A lone phenylalanine sits among charged and aliphatic side chains at a site on our target, a putative minor capsid protein from Bacillus swezeyi. A minibinder of 68 residues addresses this site with two helices. None of the binders here has been made or assayed, so every structure and binding outcome is a computed prediction.

Target sequence: MAKPIPKELLIHSISYEEFAGKDRYGDTWKAPVNIDFVRVEPIERVTRNSNGEEITSQTTVFVDAVYSSPTPNFVEKSKVTFSGRTRFINEIREQYAKVNSIHHWELMLV

Starting binder: QSKREIVRSYADRFFRIAIQLPLDEQYDAYDEWDAIIAASENGEIDAAVLERKMERLLEAIRRELAAQ

Predicted starting complex, target first:
């Protein structure tokens, strides 16, 4: 198994609400799930929104496949709450280990 | 400075540069970090050696990033 992110570096917890599509009143989300042993970093990265426009993500969440728990199937437009601030997942980058397994996810928040 | 304080002072710096490496090289960095922590926790190295090993690890990662 690929060497995971050291657990003592995964010092944060987030609340994750999966995007559940639109209804007649707008976007909907599933009930919150707490994800433990993640790392939240204030990293500015360029990403593209659903209209193809370049925007800046100011926060990335690192989720480790071994130590972070739970690890749902992350969905774009989902809510992530950390330290009382709610942001949305604009882009999910899956970082693959050589043996075709995910090593970790990077959730680019806006 | 205690061993615990040394680890805390290096943890953020280590994560922020190690995560920039290609994934294969991240594995090596994480393995070295874990080895240093284990040696410190089981009494094999003292605080001065711990600090030196942490600095050497960060420097090795910086050299690798610069070579890319």

On the binder's first helix, F15 and I19 meet that phenylalanine, target F62, while D12 and R16 form salt bridges with target R39 and E41. On its second helix, Y27, Y30 and W33 lie along the target's N-terminal stretch. Each mutant is built on the best design so far, the template, and is compared with it.

## Mutant 1

Which better describes A11R+D12Q: a stronger predicted binder than the template, or a weaker one?

Result: A far weaker one. Binder A11 only grazes target L9 and binder D12 pairs with target R39, but the mutant has no reliable bound arrangement. Removing an acid and adding a base near the target's arginine may turn attraction into repulsion, though the two effects are not separated here.

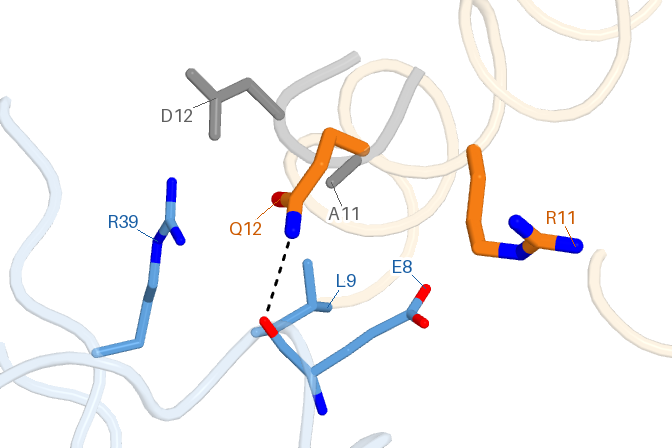
Binder replacements D12Q and A11R, with old side chains in gray, new ones in orange, and target E8, L9 and R39 in blue. Throughout, dashed lines are the polar contacts of just the one model drawn; some don't hold up in repeat predictions, and the text doesn't count them.

## Mutant 2

Is A11F+Y27Q+Y30V likely to gain or lose affinity for the target?

Result: Likely to lose a great deal. The binder shifts, and its new F11 reaches target P6 and E8. Binder Q27 keeps target A2 and hydrogen bonds to the backbone of target K3, but gives up target H103. Where binder Y30 covers target K3 through P6, valine merely brushes K3. The new phenylalanine apparently cannot make up for two lost rings, or is itself disruptive.

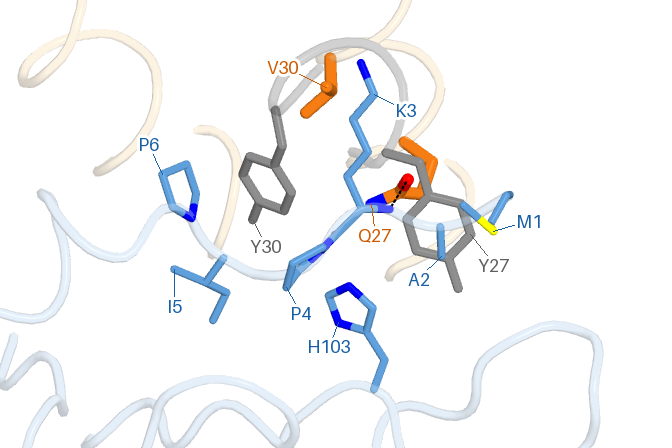
Y27Q and Y30V beside target M1 through P6 and H103.

## Mutant 3

Suppose F14I+I19F+Y30R is introduced. What happens to binding?

Result: It probably weakens sharply. In the template, these positions meet target L9, F62 and the K3 to P6 stretch, respectively. The mutant cannot be placed with confidence, and with three packing surfaces reshaped together, no single replacement can be blamed.

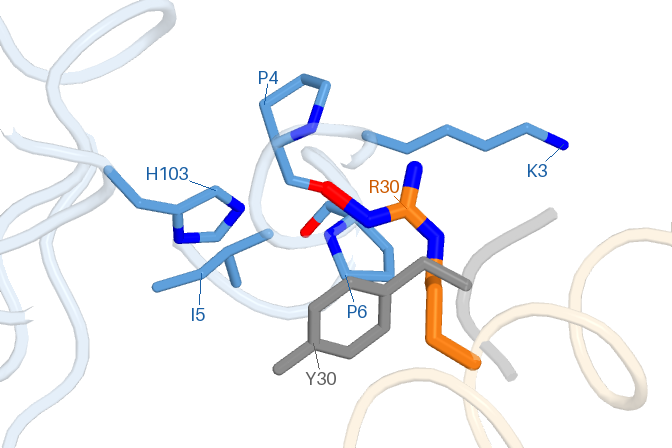
Y30R with target K3 through P6 and H103.

## Mutant 4

Would you expect F15I to help this binder engage the target?

Result: No, it should hinder engagement severely. Binder F15 touches target I5, L9, R39, E41 and F62, spanning the N-terminal stretch and the strands. With isoleucine, no convincing complex emerges. Hydrophobicity alone seems insufficient, since a shorter, branched side chain lacks the ring's reach and flat face.

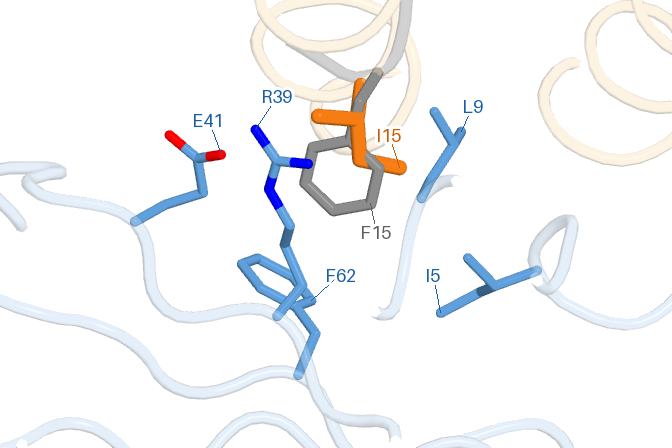
F15I among target I5, L9, R39, E41 and F62.

## Mutant 5

Does F14K+R16M bring about stronger predicted binding than the template's?

Result: No, predicted binding weakens greatly. The template rests F14 on target L9 and pairs R16 with target E41, whereas the mutant's placement is uncertain. Putting a charge against leucine could be costly, as could losing the salt bridge.

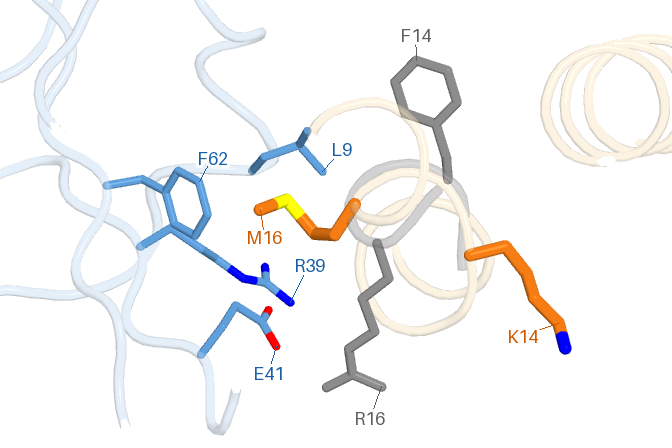
R16M and F14K with target L9, R39, E41 and F62.

## Mutant 6

Is Y30W better described as a stronger binder than the template, or a weaker one?

Result: A stronger one in the prediction, and it becomes the template. Tryptophan covers target K3, P4, I5 and P6 just as tyrosine does, while a salt bridge from binder D24 to target K98 disappears. The contacts alone do not explain the gain, but a broader ring may lie more fully against this proline-containing loop.

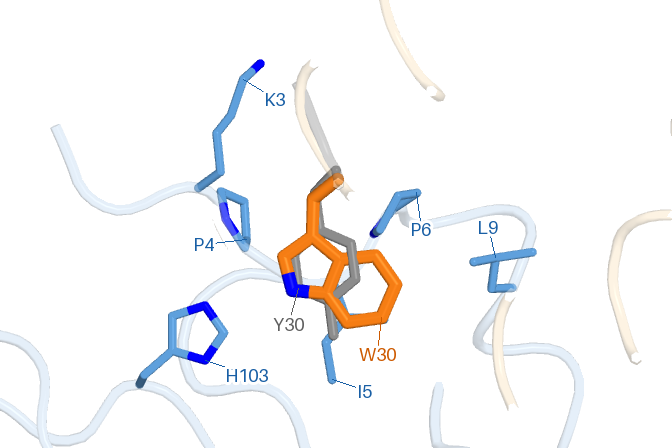
Y30W alongside target K3 through P6, L9 and H103.

## Mutant 7

How would you assess E25P+W33F: likely to gain affinity, or to lose it?

Result: Likely to gain, and both replacements are carried forward. Binder position 25 has no lasting target contact before or after. Binder F33 keeps target P6 and L9 but loses tryptophan's packing and hydrogen bond with target E8. Elsewhere, binder I19 gains target I43, and binder Y27 settles against target Y96 and hydrogen bonds to its backbone. Binder F15 and R16 lose packing on target I5 and E41, respectively, and R16 no longer sits near the like charge of target R39. Either replacement might drive this readjustment.

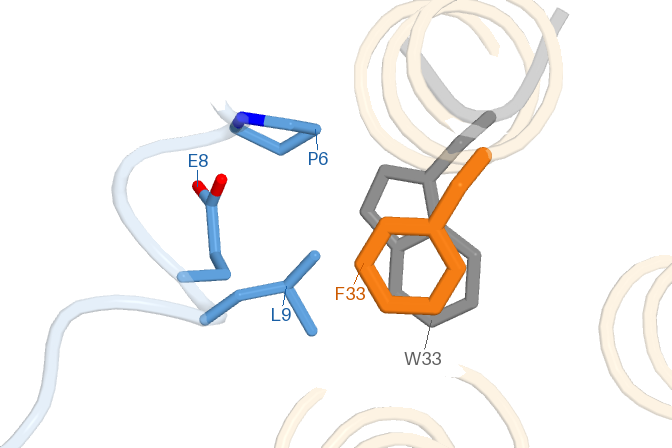
W33F next to target P6, E8 and L9.

## Mutant 8

If F14L+F15W+R16E goes into the binder, what becomes of its binding?

Result: It probably falls steeply. Binder F14 meets target L9, binder F15 spans target L9, R39, E41 and F62, and binder R16 now just skims target E41. The mutant finds no dependable fit. Tryptophan may be too bulky here, and the new glutamate may repel target E41.

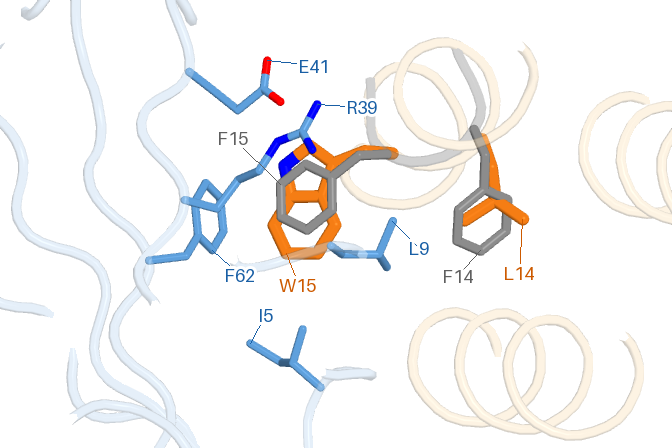
F15W and F14L with target I5, L9, R39, E41 and F62.

## Mutant 9

Should A18S help the binder engage its target?

Result: No, predicted engagement seems unaffected, and the template keeps alanine. Neither side chain touches the target consistently, so the added hydroxyl presumably has little to act on.

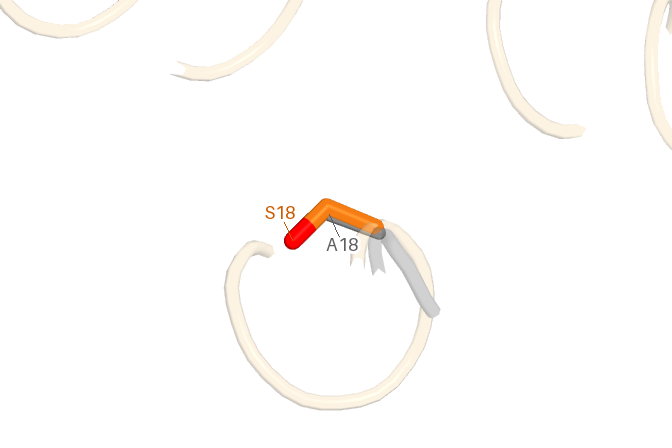
A18S, with no target residue near enough to be drawn.

## Mutant 10

Does L23K produce stronger binding than the template's?

Result: No, computed binding roughly matches it, and leucine stays. Both side chains lean on target Q95, and lysine adds a salt bridge to target E106. An ion pair need not pay off, perhaps because shedding water and immobilizing lysine cost about as much as it returns.

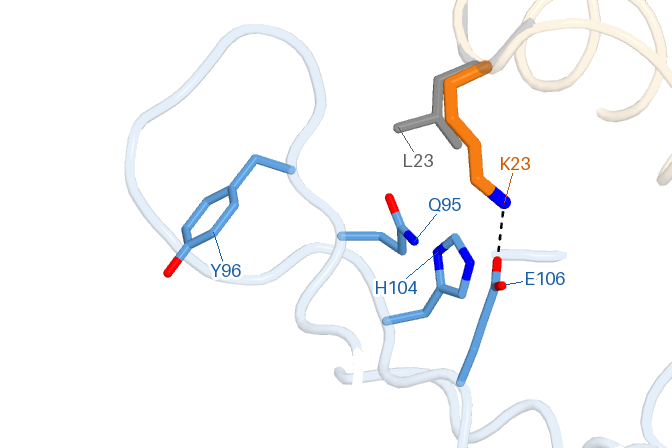
L23K near target Q95, Y96, H104 and E106.

## Mutant 11

Which is V7P+F15M, a stronger binder than the template or a weaker one?

Result: A weaker one, by prediction. Binder position 7 stays clear of the target. Binder M15 retains target R39, E41 and F62 but loses L9. Flexible methionine may be a partial substitute for the ring, although proline within the first helix could also account for the loss.

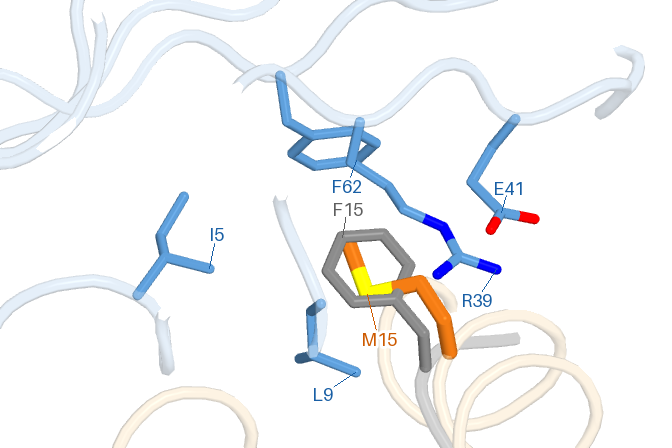
F15M amid target I5, L9, R39, E41 and F62.

## Mutant 12

Is D12A more likely to gain affinity or lose it?

Result: Likely to lose it, by a wide margin. The salt bridge from binder D12 to target R39 gives way to a faint touch from alanine. This replacement comes alone, so it suggests that this particular ion pair matters greatly, in keeping with the loss for A11R+D12Q.

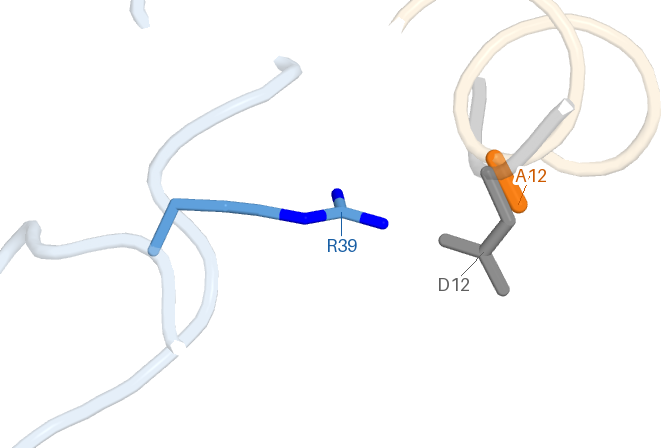
D12A opposite target R39.

## Mutant 13

Suppose we introduce I37V. How does binding respond?

Result: Probably with little change at all, and the template is retained. Either side chain rests against target E8, so isoleucine's extra carbon appears dispensable.

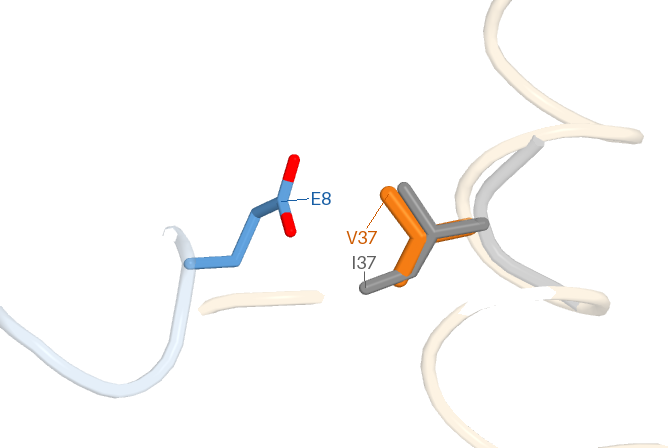
I37V beside target E8.

## Mutant 14

Would you expect F15L+R16H+Y27R to aid engagement?

Result: No, it should hinder engagement badly. In the template, F15 spans target L9, R39, E41 and F62, and R16 grazes target E41. Binder Y27 lies against target Y96, A97, H103 and H104, hydrogen bonding to the Y96 backbone. The mutant yields no trustworthy complex, plausibly because each helix loses a well-connected ring.

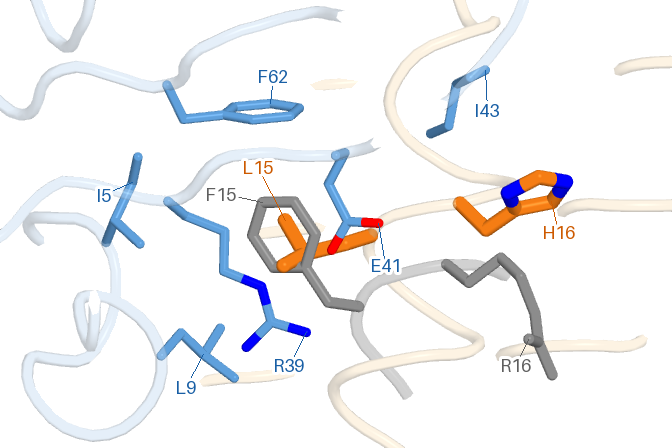
F15L and R16H with target L9, R39, E41, I43 and F62.

## Mutant 15

Does V7K+I37R+E41Y make the binder hold more tightly than the template?

Result: No, modelled binding is much weaker. Binder R37 keeps the packing on target E8 and adds a salt bridge to it. Replacing the binder's own E41 removes a like charge near that same glutamate, and neither Y41 nor K7 steadily touches the target. These contacts look favorable and leave the loss unexplained.

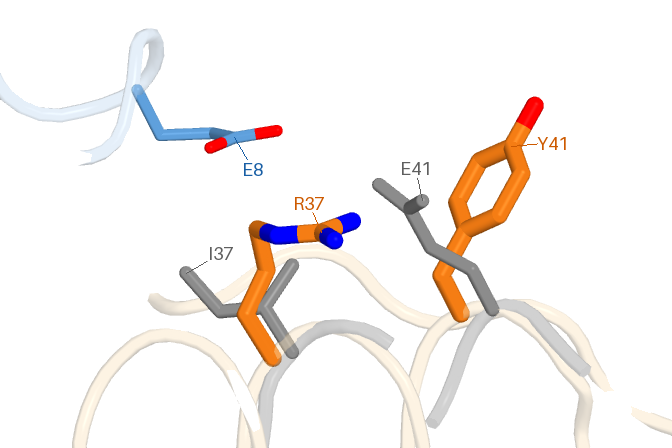
Binder I37R and E41Y near target E8.

## Mutant 16

Which better describes the binder carrying K3P+D24G+I37V: stronger than the template, or weaker?

Result: Stronger, as computed, and all three replacements enter the template. Binder positions 3 and 24 make no persistent target contact in either form, and V37 preserves the contact with target E8. Since I37V alone is neutral, the gain probably involves K3P or D24G. Proline and glycine might suit the backbone near the starts of the helices, but the contacts offer no explanation.

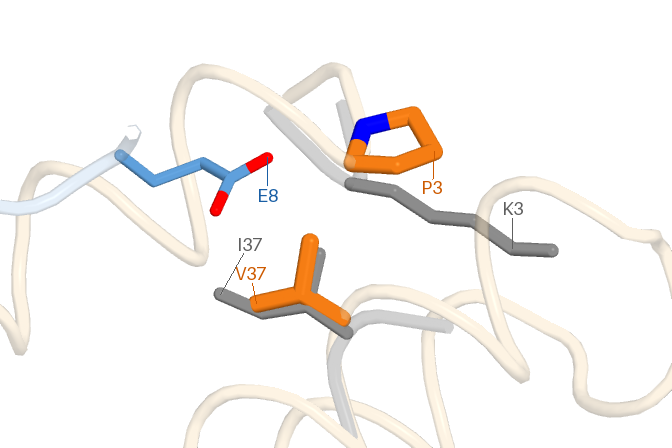
Binder I37V and K3P, with target E8.

## Mutant 17

Would you judge A11D+F33I likely to gain affinity or lose it?

Result: Likely to lose heavily. Binder A11 lightly touches target L9 and R39, and binder F33 covers target P6 and L9, but the mutant has no well-defined position on the target. Aspartate may be unwelcome beside leucine despite the nearby arginine, and isoleucine may fill the ring's space poorly.

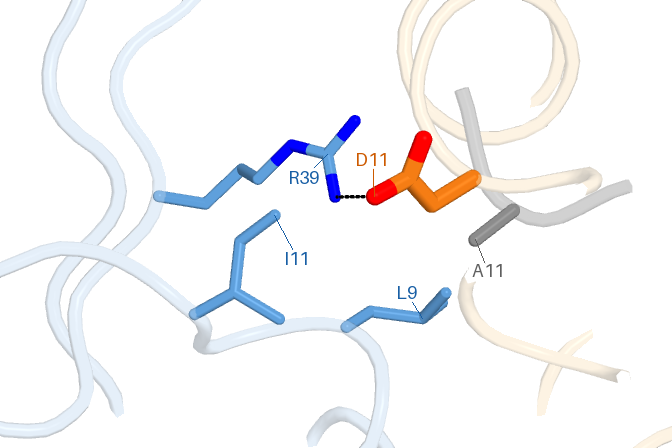
A11D with target L9, I11 and R39.

## Mutant 18

Imagine F15D+Y27H+F33Y in the binder. What happens to binding?

Result: It probably weakens drastically. The original rings reach target F62 and its neighbors, the target Y96 and H103 region, and target P6 and L9, respectively. No credible bound structure remains. Burying a charge at binder position 15 is a reasonable suspect, though the other replacements may contribute.

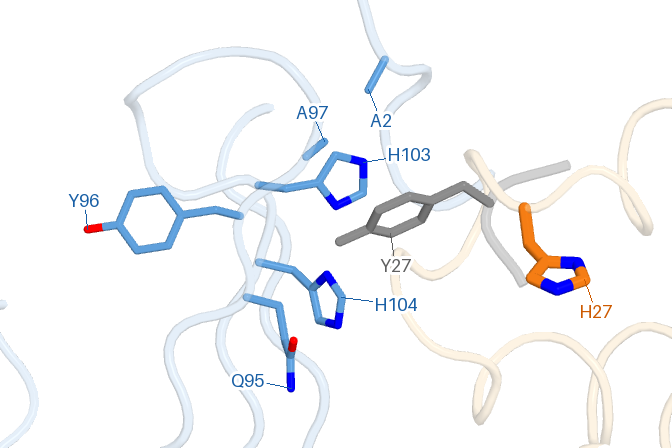
Y27H among target A2, Y96, A97, H103 and H104.

## Mutant 19

Do you expect V37Y to help the binder engage?

Result: No, modelled engagement is about the same, and valine stays. Tyrosine meets target E8 just as valine and isoleucine do, suggesting that this position tolerates uncharged side chains of quite different sizes. Binder E41 is no longer close to the like charge of target E8, with no evident benefit.

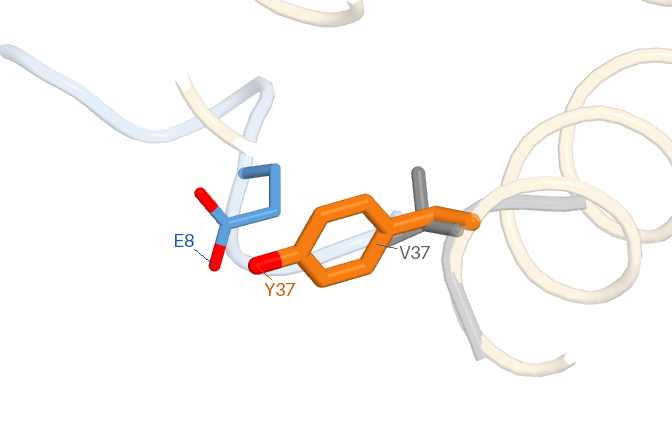
V37Y next to target E8.

## What the target wants

The best design carries K3P+D24G+E25P+Y30W+W33F+I37V. It is predicted to bind far better than the starting binder, with a confidently modelled interface.

Final binder: QSPREIVRSYADRFFRIAIQLPLGPQYDAWDEFDAIVAASENGEIDAAVLERKMERLLEAIRRELAAQ

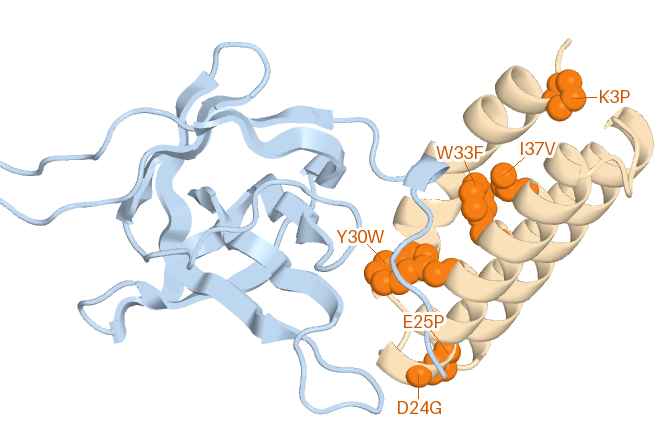
The whole final complex, with the target in pale blue, the binder in pale orange, and side chains that differ from the start as orange spheres.

On the binder's first helix, the predictions favor aspartate at 12 to pair with target R39, and phenylalanine at 15 to span target L9, R39, E41 and F62. Single replacements support both choices. Beside them, binder F14 covers target L9, R16 pairs with target E41, and I19 meets target E41, I43 and F62, though the evidence for these comes only from combined replacements.

On the second helix, they favor aromatic side chains. Tryptophan at 30 has the clearest support, and ends up against target I5, P6, H103 and H104. It is accompanied by tyrosine at 27, hydrogen bonded to the backbone of target Y96, and phenylalanine at 33, over target P6 and L9. Binder positions 18, 23 and 37 tolerate some variation, and proline or glycine near the helix starts appears in favored combinations.

The predictions argue against removing the binder's acid at 12, exchanging its ring at 15, or trading its other interface rings for small or charged side chains. They also caution against enlarging binder A11, although that is never tested alone, and against trusting an extra salt bridge, since neither mutant that adds one improves predicted binding.